# A nanobody against ribonuclease P protein component

The target was the ribonuclease P protein component of a Flavobacteriales bacterium.

Target sequence: MFSFHKQERLNNKKRINKLFRSGKFFSQEPFQIYWLETKQEKNIIELLVSVPKKNIKFAVNRNIIKRMVKEAYRLNKKALQEQVNREKKSFSVAIIYMNNKIPSYLYVEKKIKLILERFTTII

Starting nanobody, numbered sequentially along the chain: QVQLQESGGGLVQAGGSLRLSCKASGIDLRYYENTWYRQAPGKERELVALITTKGDAGTVDSVKGRFTISRDNVQNTVYLEMNNLKPEDTAVYYCNAYNDSLDENYWGQGTQVTVSS

Backbone model:
Amino acid sequence: MFSFHKQERLNNKKRINKLFRSGKFFSQEPFQIYWLETKQEKNIIELLVSVPKKNIKFAVNRNIIKRMVKEAYRLNKKALQEQVNREKKSFSVAIIYMNNKIPSYLYVEKKIKLILERFTTII
Amino acid sequence: QVQLQESGGGLVQAGGSLRLSCKASGIDLRYYENTWYRQAPGKERELVALITTKGDAGTVDSVKGRFTISRDNVQNTVYLEMNNLKPEDTAVYYCNAYNDSLDENYWGQGTQVTVSS
């Protein structure tokens, strides 16, 4: 099983607030992505996955989508993490699901791969 | 030591039913998000059903109306009720228990489900 380490989870309230206030953003349908370079010793990406209640009404369905996104990220994050380590940078990232339908895993993974590829070009 | 033990798989004719069980030891499933995944030969693993810590249950669209996930807190067991089975449901089915706050993610060894046409 591939890991999604505890230190890779963006759960610090101050950093989350700063990310949404001051972060850069782009779209990759069905996702909206916020990102911000941060100063941390570990050269790490902290990730928040959000599925807004206004888009997906029931909590179980939001959790299904979050698990798909987290799995796709975990399986495809290697190249990006290696680049971040080499360049000695750290980031806060939020991936927000914007659609109102539960997607297939295949669709999610395709889009997450595109998001991660785009990150390697802009950081 | 945490263990998740799946059972209830087997061979069944199309249109038939099976109930999978996932008995946990070493953890209390009430505090975990519980899921069933499946993996068919040559395909990637996919989530099929999820039950939250609060007991809210759901499935992916491909099995909606046919599969039901439930949890028995007394038996510390998660179930997957599978009805109107189709050959495309043939896969190894895996139980998963996940708690994001504790950074805990446990998997069972899997149980084979084979649906003949």
């Amino acid at each position: 099983m591939f890991s999604f380490h505890k230190q890779e989870r963006l759960n610090n309230k101050k950093r989350i607030n700063k990310l949404f206030r001051s972060g850069k953003f782009f779209s990759q349908e069905p996702f909206q992505i916020y990102w911000l370079e941060t100063k941390q010793e570990k050269n790490i990406i902290e990730l928040l996955v959000s599925v807004p209640k206004k888009n997906i009404k029931f909590a179980v369905n939001r959790n299904i989508i979050k698990r798909m996104v987290k799995e796709a990220y975990r399986l495809n994050k290697k190249a990006l993490q290696e680049q971040v380590n080499r360049e000695k940078k750290s980031f806060s990232v939020a991936i927000i699901y914007m659609n109102n339908k539960i997607p297939s895993y295949l669709y999610v993974e395709k889009k997450i791969k595109l998001i991660l590829e785009r990150f390697t070009t802009i950081i | 030591q945490v263990q998740l033990q799946e059972s209830g798989g087997g061979l069944v004719q199309a249109g038939g039913s099976l109930r999978l069980s996932c008995k946990a030891s070493g953890i209390d499933l009430r505090y975990y998000e519980n899921t069933w995944y499946r993996q068919a030969p040559g395909k990637e693993r996919e989530l099929v059903a999820l039950i939250t810590t609060k007991g809210d249950a759901g499935t992916v669209d491909s099995v909606k109306g046919r599969f039901t996930i439930s949890r028995d807190n007394v038996q510390n067991t998660v179930y997957l009720e599978m009805n109107n089975l189709k050959p495309e449901d043939t896969a190894v089915y895996y139980c998963n228990a996940y708690n994001d706050s504790l950074d805990e993610n446990y998997w069972g060894q899997g149980t084979q489900v084979t649906v003949s046409s």

All structures, and all judgments of whether a mutation helped binding, hurt it or left it alone, came from computation rather than measurement.

## CDR2 and CDR1

The first design carried Leu50Tyr, exchanging a branched aliphatic side chain in the binder's CDR2 for a larger aromatic one. The starting nanobody could not be placed reliably on the target, so Leu50 had no contacts to describe. The mutation gave a predicted loss. The placement remained uncertain, leaving no structural explanation.

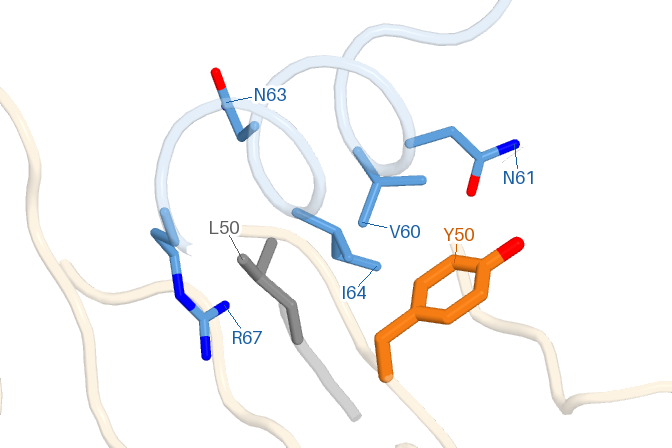
Binder mutation Leu50Tyr is shown with target Val60, Asn61, Asn63, Ile64 and Arg67, with the old side chain in gray, the new one in orange and the target's residues in blue. Each close-up shows one of several predicted models, with close polar atoms joined by dashes; the text follows the consensus of the predictions, so the two can differ.

Glu33Gly, also made on the starting sequence, removed an acidic side chain from CDR1 whose partners were likewise unknown. This design came out behind in the prediction and also lacked a dependable pose. Losing a negative charge might matter against a target so rich in lysine and arginine, though no contacts could confirm that.

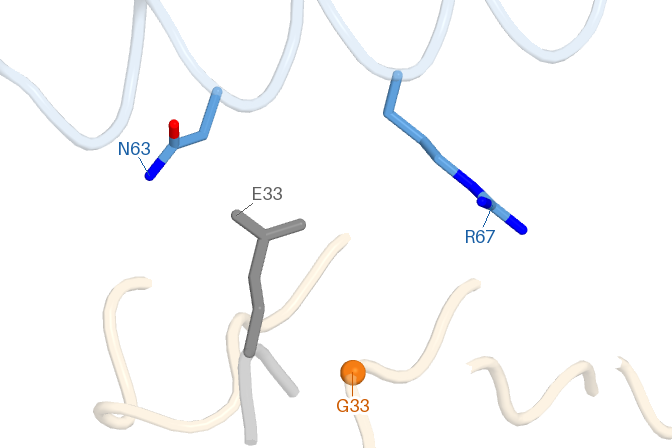
Binder mutation Glu33Gly is shown with target Asn63 and Arg67.

## CDR3 and CDR2

Tyr98Leu replaced an aromatic CDR3 residue, again without assignable contacts, with a smaller aliphatic one. The result was a predicted gain, and the design became the current lead. The complex now had a credible pose, in which binder Leu98 packed against target Arg67. Arginine has a hydrocarbon stretch beneath its charged tip, and leucine may have fitted against it more easily than tyrosine.

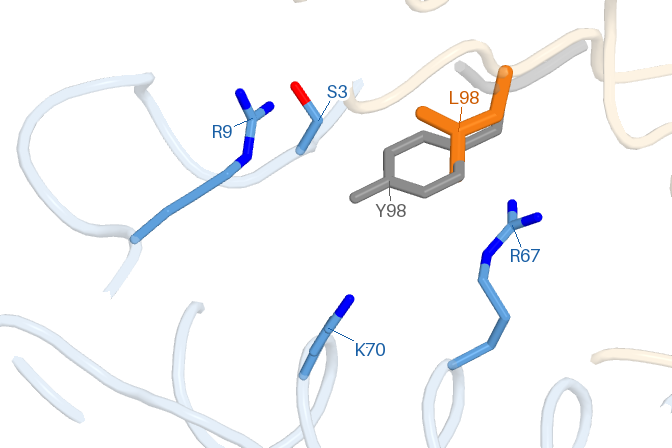
Binder mutation Tyr98Leu is shown with target Ser3, Arg9, Arg67 and Lys70.

Asp103Arg reversed the charge of a CDR3 residue that formed a salt bridge with target Arg9. The prediction put it behind the current lead. No reliable pose remained, plausibly because an attraction to Arg9 had been replaced by repulsion.

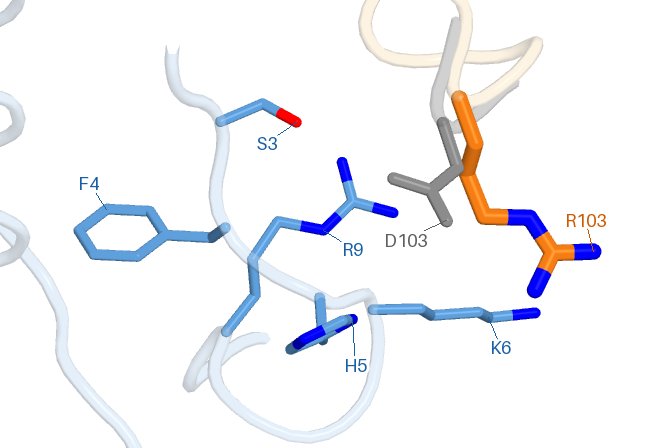
Binder mutation Asp103Arg is shown with target Ser3, Phe4, His5, Lys6 and Arg9.

Leu50Val shortened the CDR2 side chain that, in the current lead, packed against target Val60, Asn63 and Ile64. A large predicted loss followed, and the binder's position became uncertain. Valine is hydrophobic too, but it branches nearer the backbone and probably could not reach across this patch. Since tyrosine had also done poorly, size and shape seemed to matter here as well as hydrophobicity.

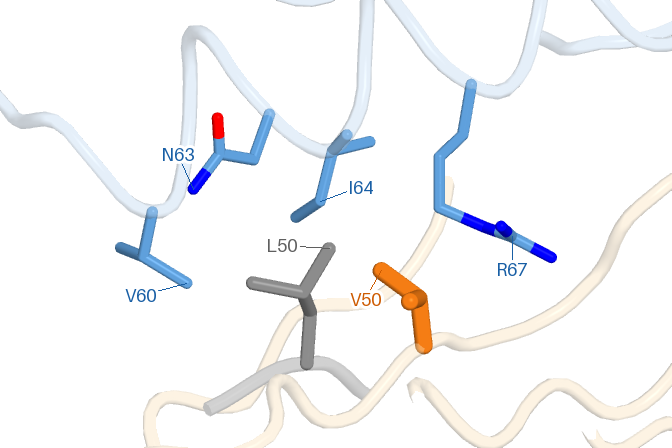
Binder mutation Leu50Val is shown with target Val60, Asn63, Ile64 and Arg67.

## CDR3 beside the target's Arg9

Asp100Glu lengthened an acidic CDR3 side chain by one methylene group. Binder Asp100 had formed salt bridges with target Arg9 and Lys70, and it also packed against Arg9 and made a backbone hydrogen bond to it. The design came out ahead in the prediction and became the current lead, with Leu98 carried forward.

Binder Glu100 kept the backbone hydrogen bond and the bridge to Lys70 but gave up the other interactions with Arg9. Binder Thr35 also lost a hydrogen bond to target Arg67. The longer side chain may have met Lys70 at a better angle, but the contacts alone did not explain the gain.

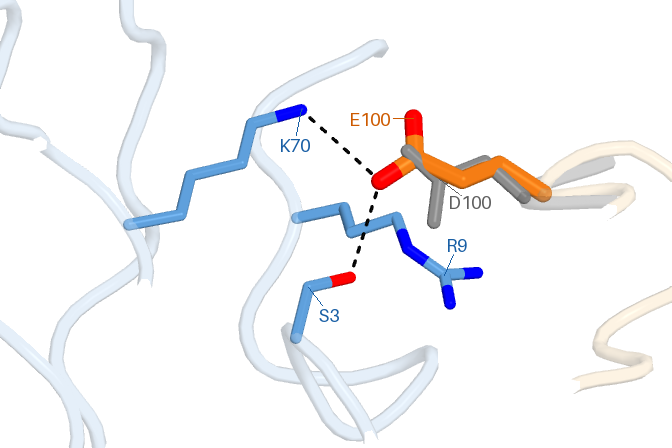
Binder mutation Asp100Glu is shown with target Ser3, Arg9 and Lys70.

Asp103Gln put a neutral amide in place of the binder carboxylate that paired with target Arg9. It fell far behind in the prediction. Gln103 rested against target Lys6, and the salt bridge was gone. That modest contact was probably poor compensation, especially now that binder residue 100 no longer paired its charge with Arg9.

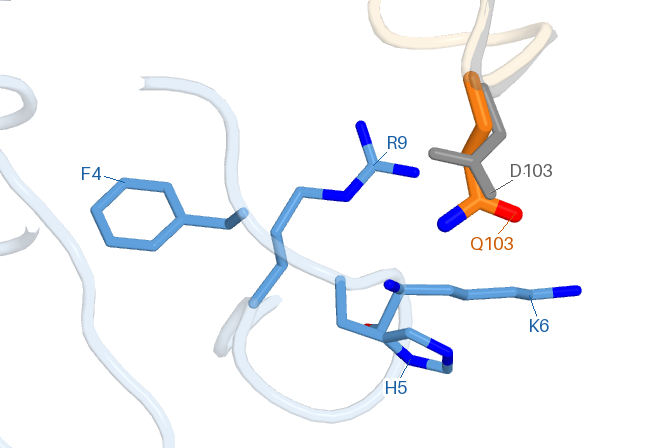
Binder mutation Asp103Gln is shown with target Phe4, His5, Lys6 and Arg9.

## Around the target's Ile64 and Arg67

Thr59Arg introduced a long, basic side chain at a CDR2 position that only grazed target Ile64. This produced a predicted loss. Binder Arg59 made no closer contact than threonine had, although binder Thr35 recovered its hydrogen bond to target Arg67. Extra positive charge near a basic surface may have been unfavorable, but no specific contact accounted for the result.

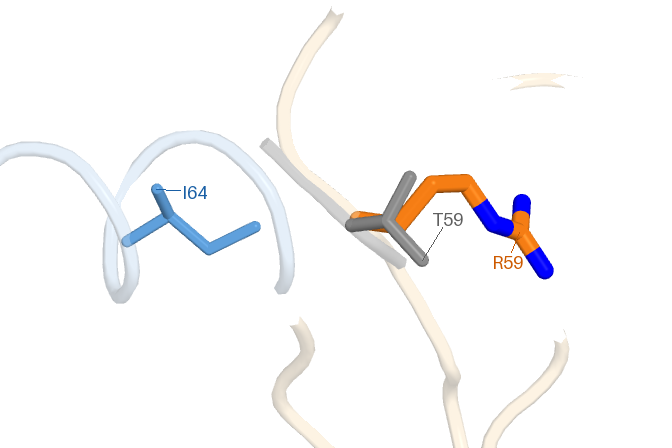
Binder mutation Thr59Arg is shown with target Ile64.

Glu33Asp kept the charge but shortened the CDR1 side chain, which hydrogen-bonded to target Asn63 and formed a salt bridge with target Arg67. The predicted loss was large, and the model no longer settled on a trustworthy pose. Taken with the glycine design, this suggested that position 33 needed a carboxylate held at glutamate's full reach.

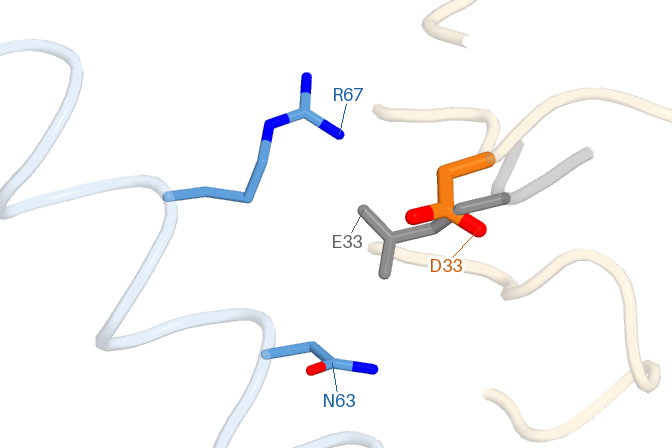
Binder mutation Glu33Asp is shown with target Asn63 and Arg67.

Leu98Gly stripped away the CDR3 side chain that packed on target Arg67. The design trailed the current lead in the prediction. Gly98 scarcely met Arg67, and new interactions elsewhere did not make up the difference: a hydrogen bond from binder Thr35 to Arg67 and a salt bridge from binder Glu100 to target Arg9. Leucine seemed to offer a useful middle size between glycine and tyrosine.

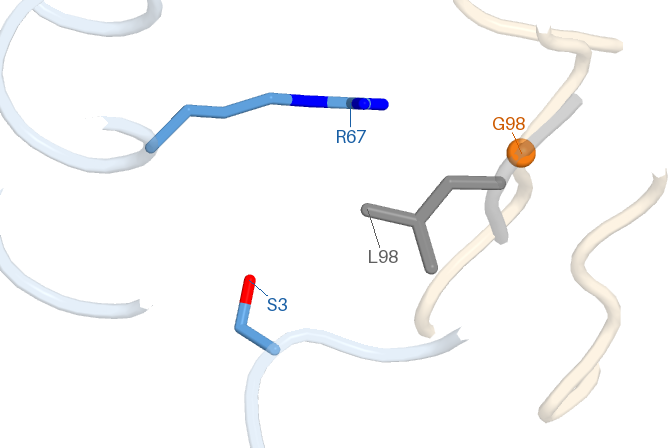
Binder mutation Leu98Gly is shown with target Ser3 and Arg67.

Thr35Ser/Gly58Ala removed a methyl group in CDR1 and added one in CDR2. Binder Thr35 had brushed target Arg67, while binder Gly58 lay in light contact with target Val60 and Ile64. Together the mutations gave a predicted loss.

Ser35 made no persistent contact. Binder Ala58 and Asp56 now packed on target Val60, and binder Leu50 no longer did. Target Arg67 gained a salt bridge with binder Glu100 but lost its hydrogen bond to framework Tyr37 and its packing with framework Leu47. The binder may have shifted into a poorer fit, though this design could not separate the effects of the two mutations.

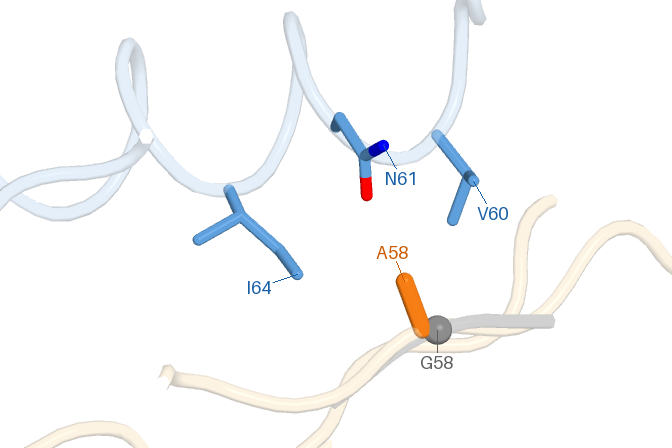
Binder mutation Gly58Ala is shown with target Val60, Asn61 and Ile64.

## CDR3 and the target's N-terminal residues

Asn96Lys/Asp103Trp changed two polar CDR3 residues. Binder Asn96 had hydrogen-bonded to target Arg67, and binder Asp103 had formed the salt bridge with target Arg9. The prediction was essentially unchanged, so the current lead stayed.

Lys96 found no lasting partner, whereas Trp103 lay against target Phe4, His5, Lys6 and Arg9. Binder Glu100 gained a salt bridge to Arg67, and binder Tyr37 lost its hydrogen bond there. Broad aromatic packing may have offset the missing polar interactions in a way that glutamine could not, but neither mutation was tested alone.

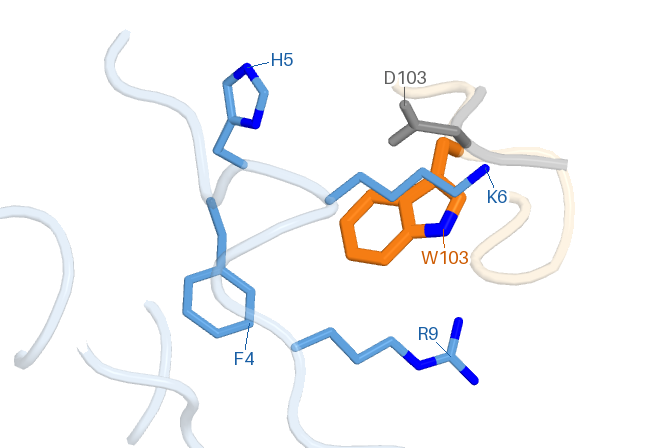
Binder mutation Asp103Trp is shown with target Phe4, His5, Lys6 and Arg9.

Leu102Arg/Asn105Asp placed opposite charges in CDR3. Binder Leu102 had no consistent contact with the target, and binder Asn105 only skimmed target Phe2 and Ser3. This pair came out ahead in the prediction and joined Leu98 and Glu100 in the current lead.

Arg102 still stayed clear of the target, and Asp105 made the same faint contacts as asparagine, so the interface did not explain the gain. The charges may have influenced the loop's conformation, but neither mutation could be credited individually.

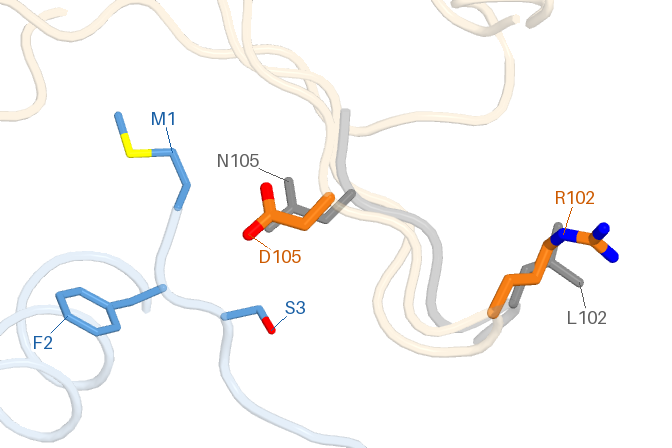
Binder mutations Leu102Arg/Asn105Asp are shown with target Met1, Phe2 and Ser3.

Ser101Glu added an acid at a CDR3 position that had no regular partner on the target. It finished level with the current lead in the prediction and was not carried forward. Binder Glu101 only brushed target Lys6. Negative charge apparently offered little here without a well-placed partner.

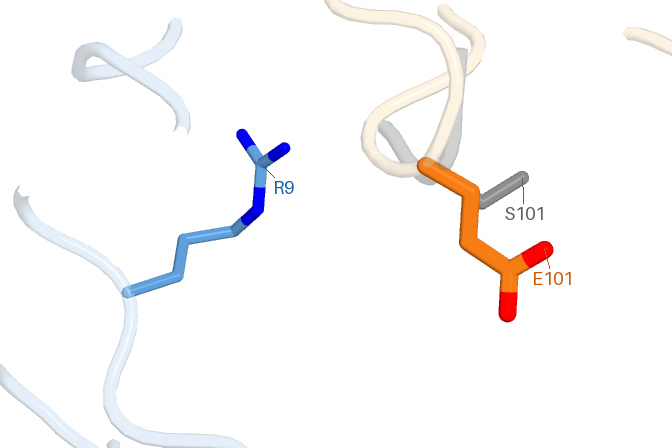
Binder mutation Ser101Glu is shown with target Arg9.

## The target's Val60 and Arg67

Thr52Asp introduced a charge at the CDR2 residue that packed against target Val60. The design came out far behind in the prediction. Binder Asp52 made only glancing contact with target Val60 and Asn63. Threonine's methyl group probably suited the nonpolar valine, whereas a carboxylate is costly to remove from water without a compensating partner.

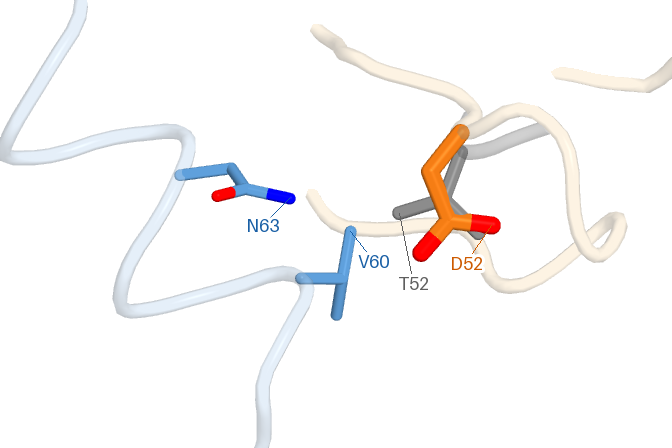
Binder mutation Thr52Asp is shown with target Val60 and Asn63.

Thr35Ser, made alone, trimmed the CDR1 residue that lightly touched target Arg67. The prediction showed no appreciable change, and the mutation was not kept. Binder Ser35 hydrogen-bonded to Arg67, binder Leu50 gained packing on the same residue, and binder Asp56 packed on target Val60. These additions brought no evident advantage. The tolerance of serine pointed to Gly58Ala, or the combination, as the cause of the earlier pair's loss, although the current lead had changed in between.

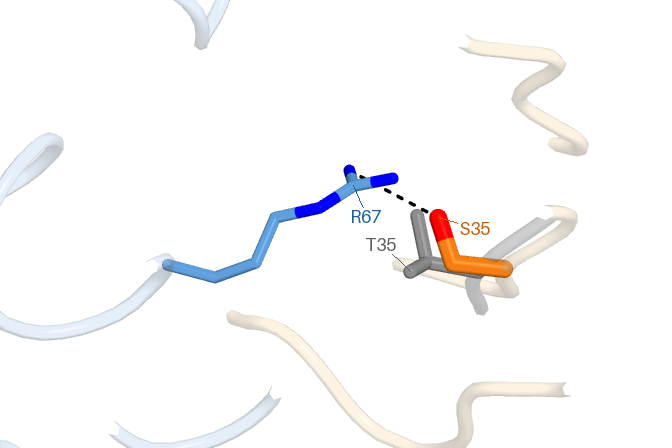
Binder mutation Thr35Ser is shown with target Arg67.

## The complete interface

The best design overall carried Tyr98Leu/Asp100Glu/Leu102Arg/Asn105Asp, all in CDR3. It came out far ahead of the starting nanobody in the prediction, and its interface was modelled with moderate confidence.

Final sequence: QVQLQESGGGLVQAGGSLRLSCKASGIDLRYYENTWYRQAPGKERELVALITTKGDAGTVDSVKGRFTISRDNVQNTVYLEMNNLKPEDTAVYYCNALNESRDEDYWGQGTQVTVSS

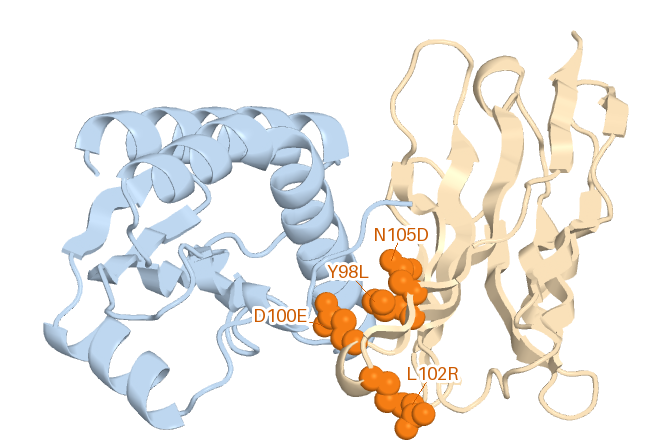
The whole final complex is shown with the target in pale blue, the binder in pale orange and the side chains that differ from the start as orange spheres.

The predictions favored a binder that surrounded the target's helical Arg67 with both polar and nonpolar partners. Binder Glu33 supplied a salt bridge, Tyr37 and Asn96 supplied hydrogen bonds, and Leu47 and Leu98 supplied packing. Glutamate was preferred at position 33, where it also reached target Asn63, and leucine was preferred at position 98.

Nearby, the predictions favored closely fitting, uncharged side chains: binder Leu50 on target Asn63 and Ile64, Leu47 on Ile64, and Thr52 on Val60. Acids were useful where they had definite partners, with binder Glu100 facing target Lys70 and binder Asp103 facing target Arg9. Binder Arg102 and Asp105 were favored as a pair for reasons that remained unclear. Framework Arg45 formed a salt bridge with target Glu71 but also sat near the like-charged Arg74, and it was never varied.

The mutations to avoid, by these predictions, were those that shortened Glu33, resized Leu50 or Leu98, placed an acid against target Val60, or put arginine at binder position 59. Removing the charge of Asp103 was also disfavored, except in the paired design where tryptophan supplied broad packing in its place.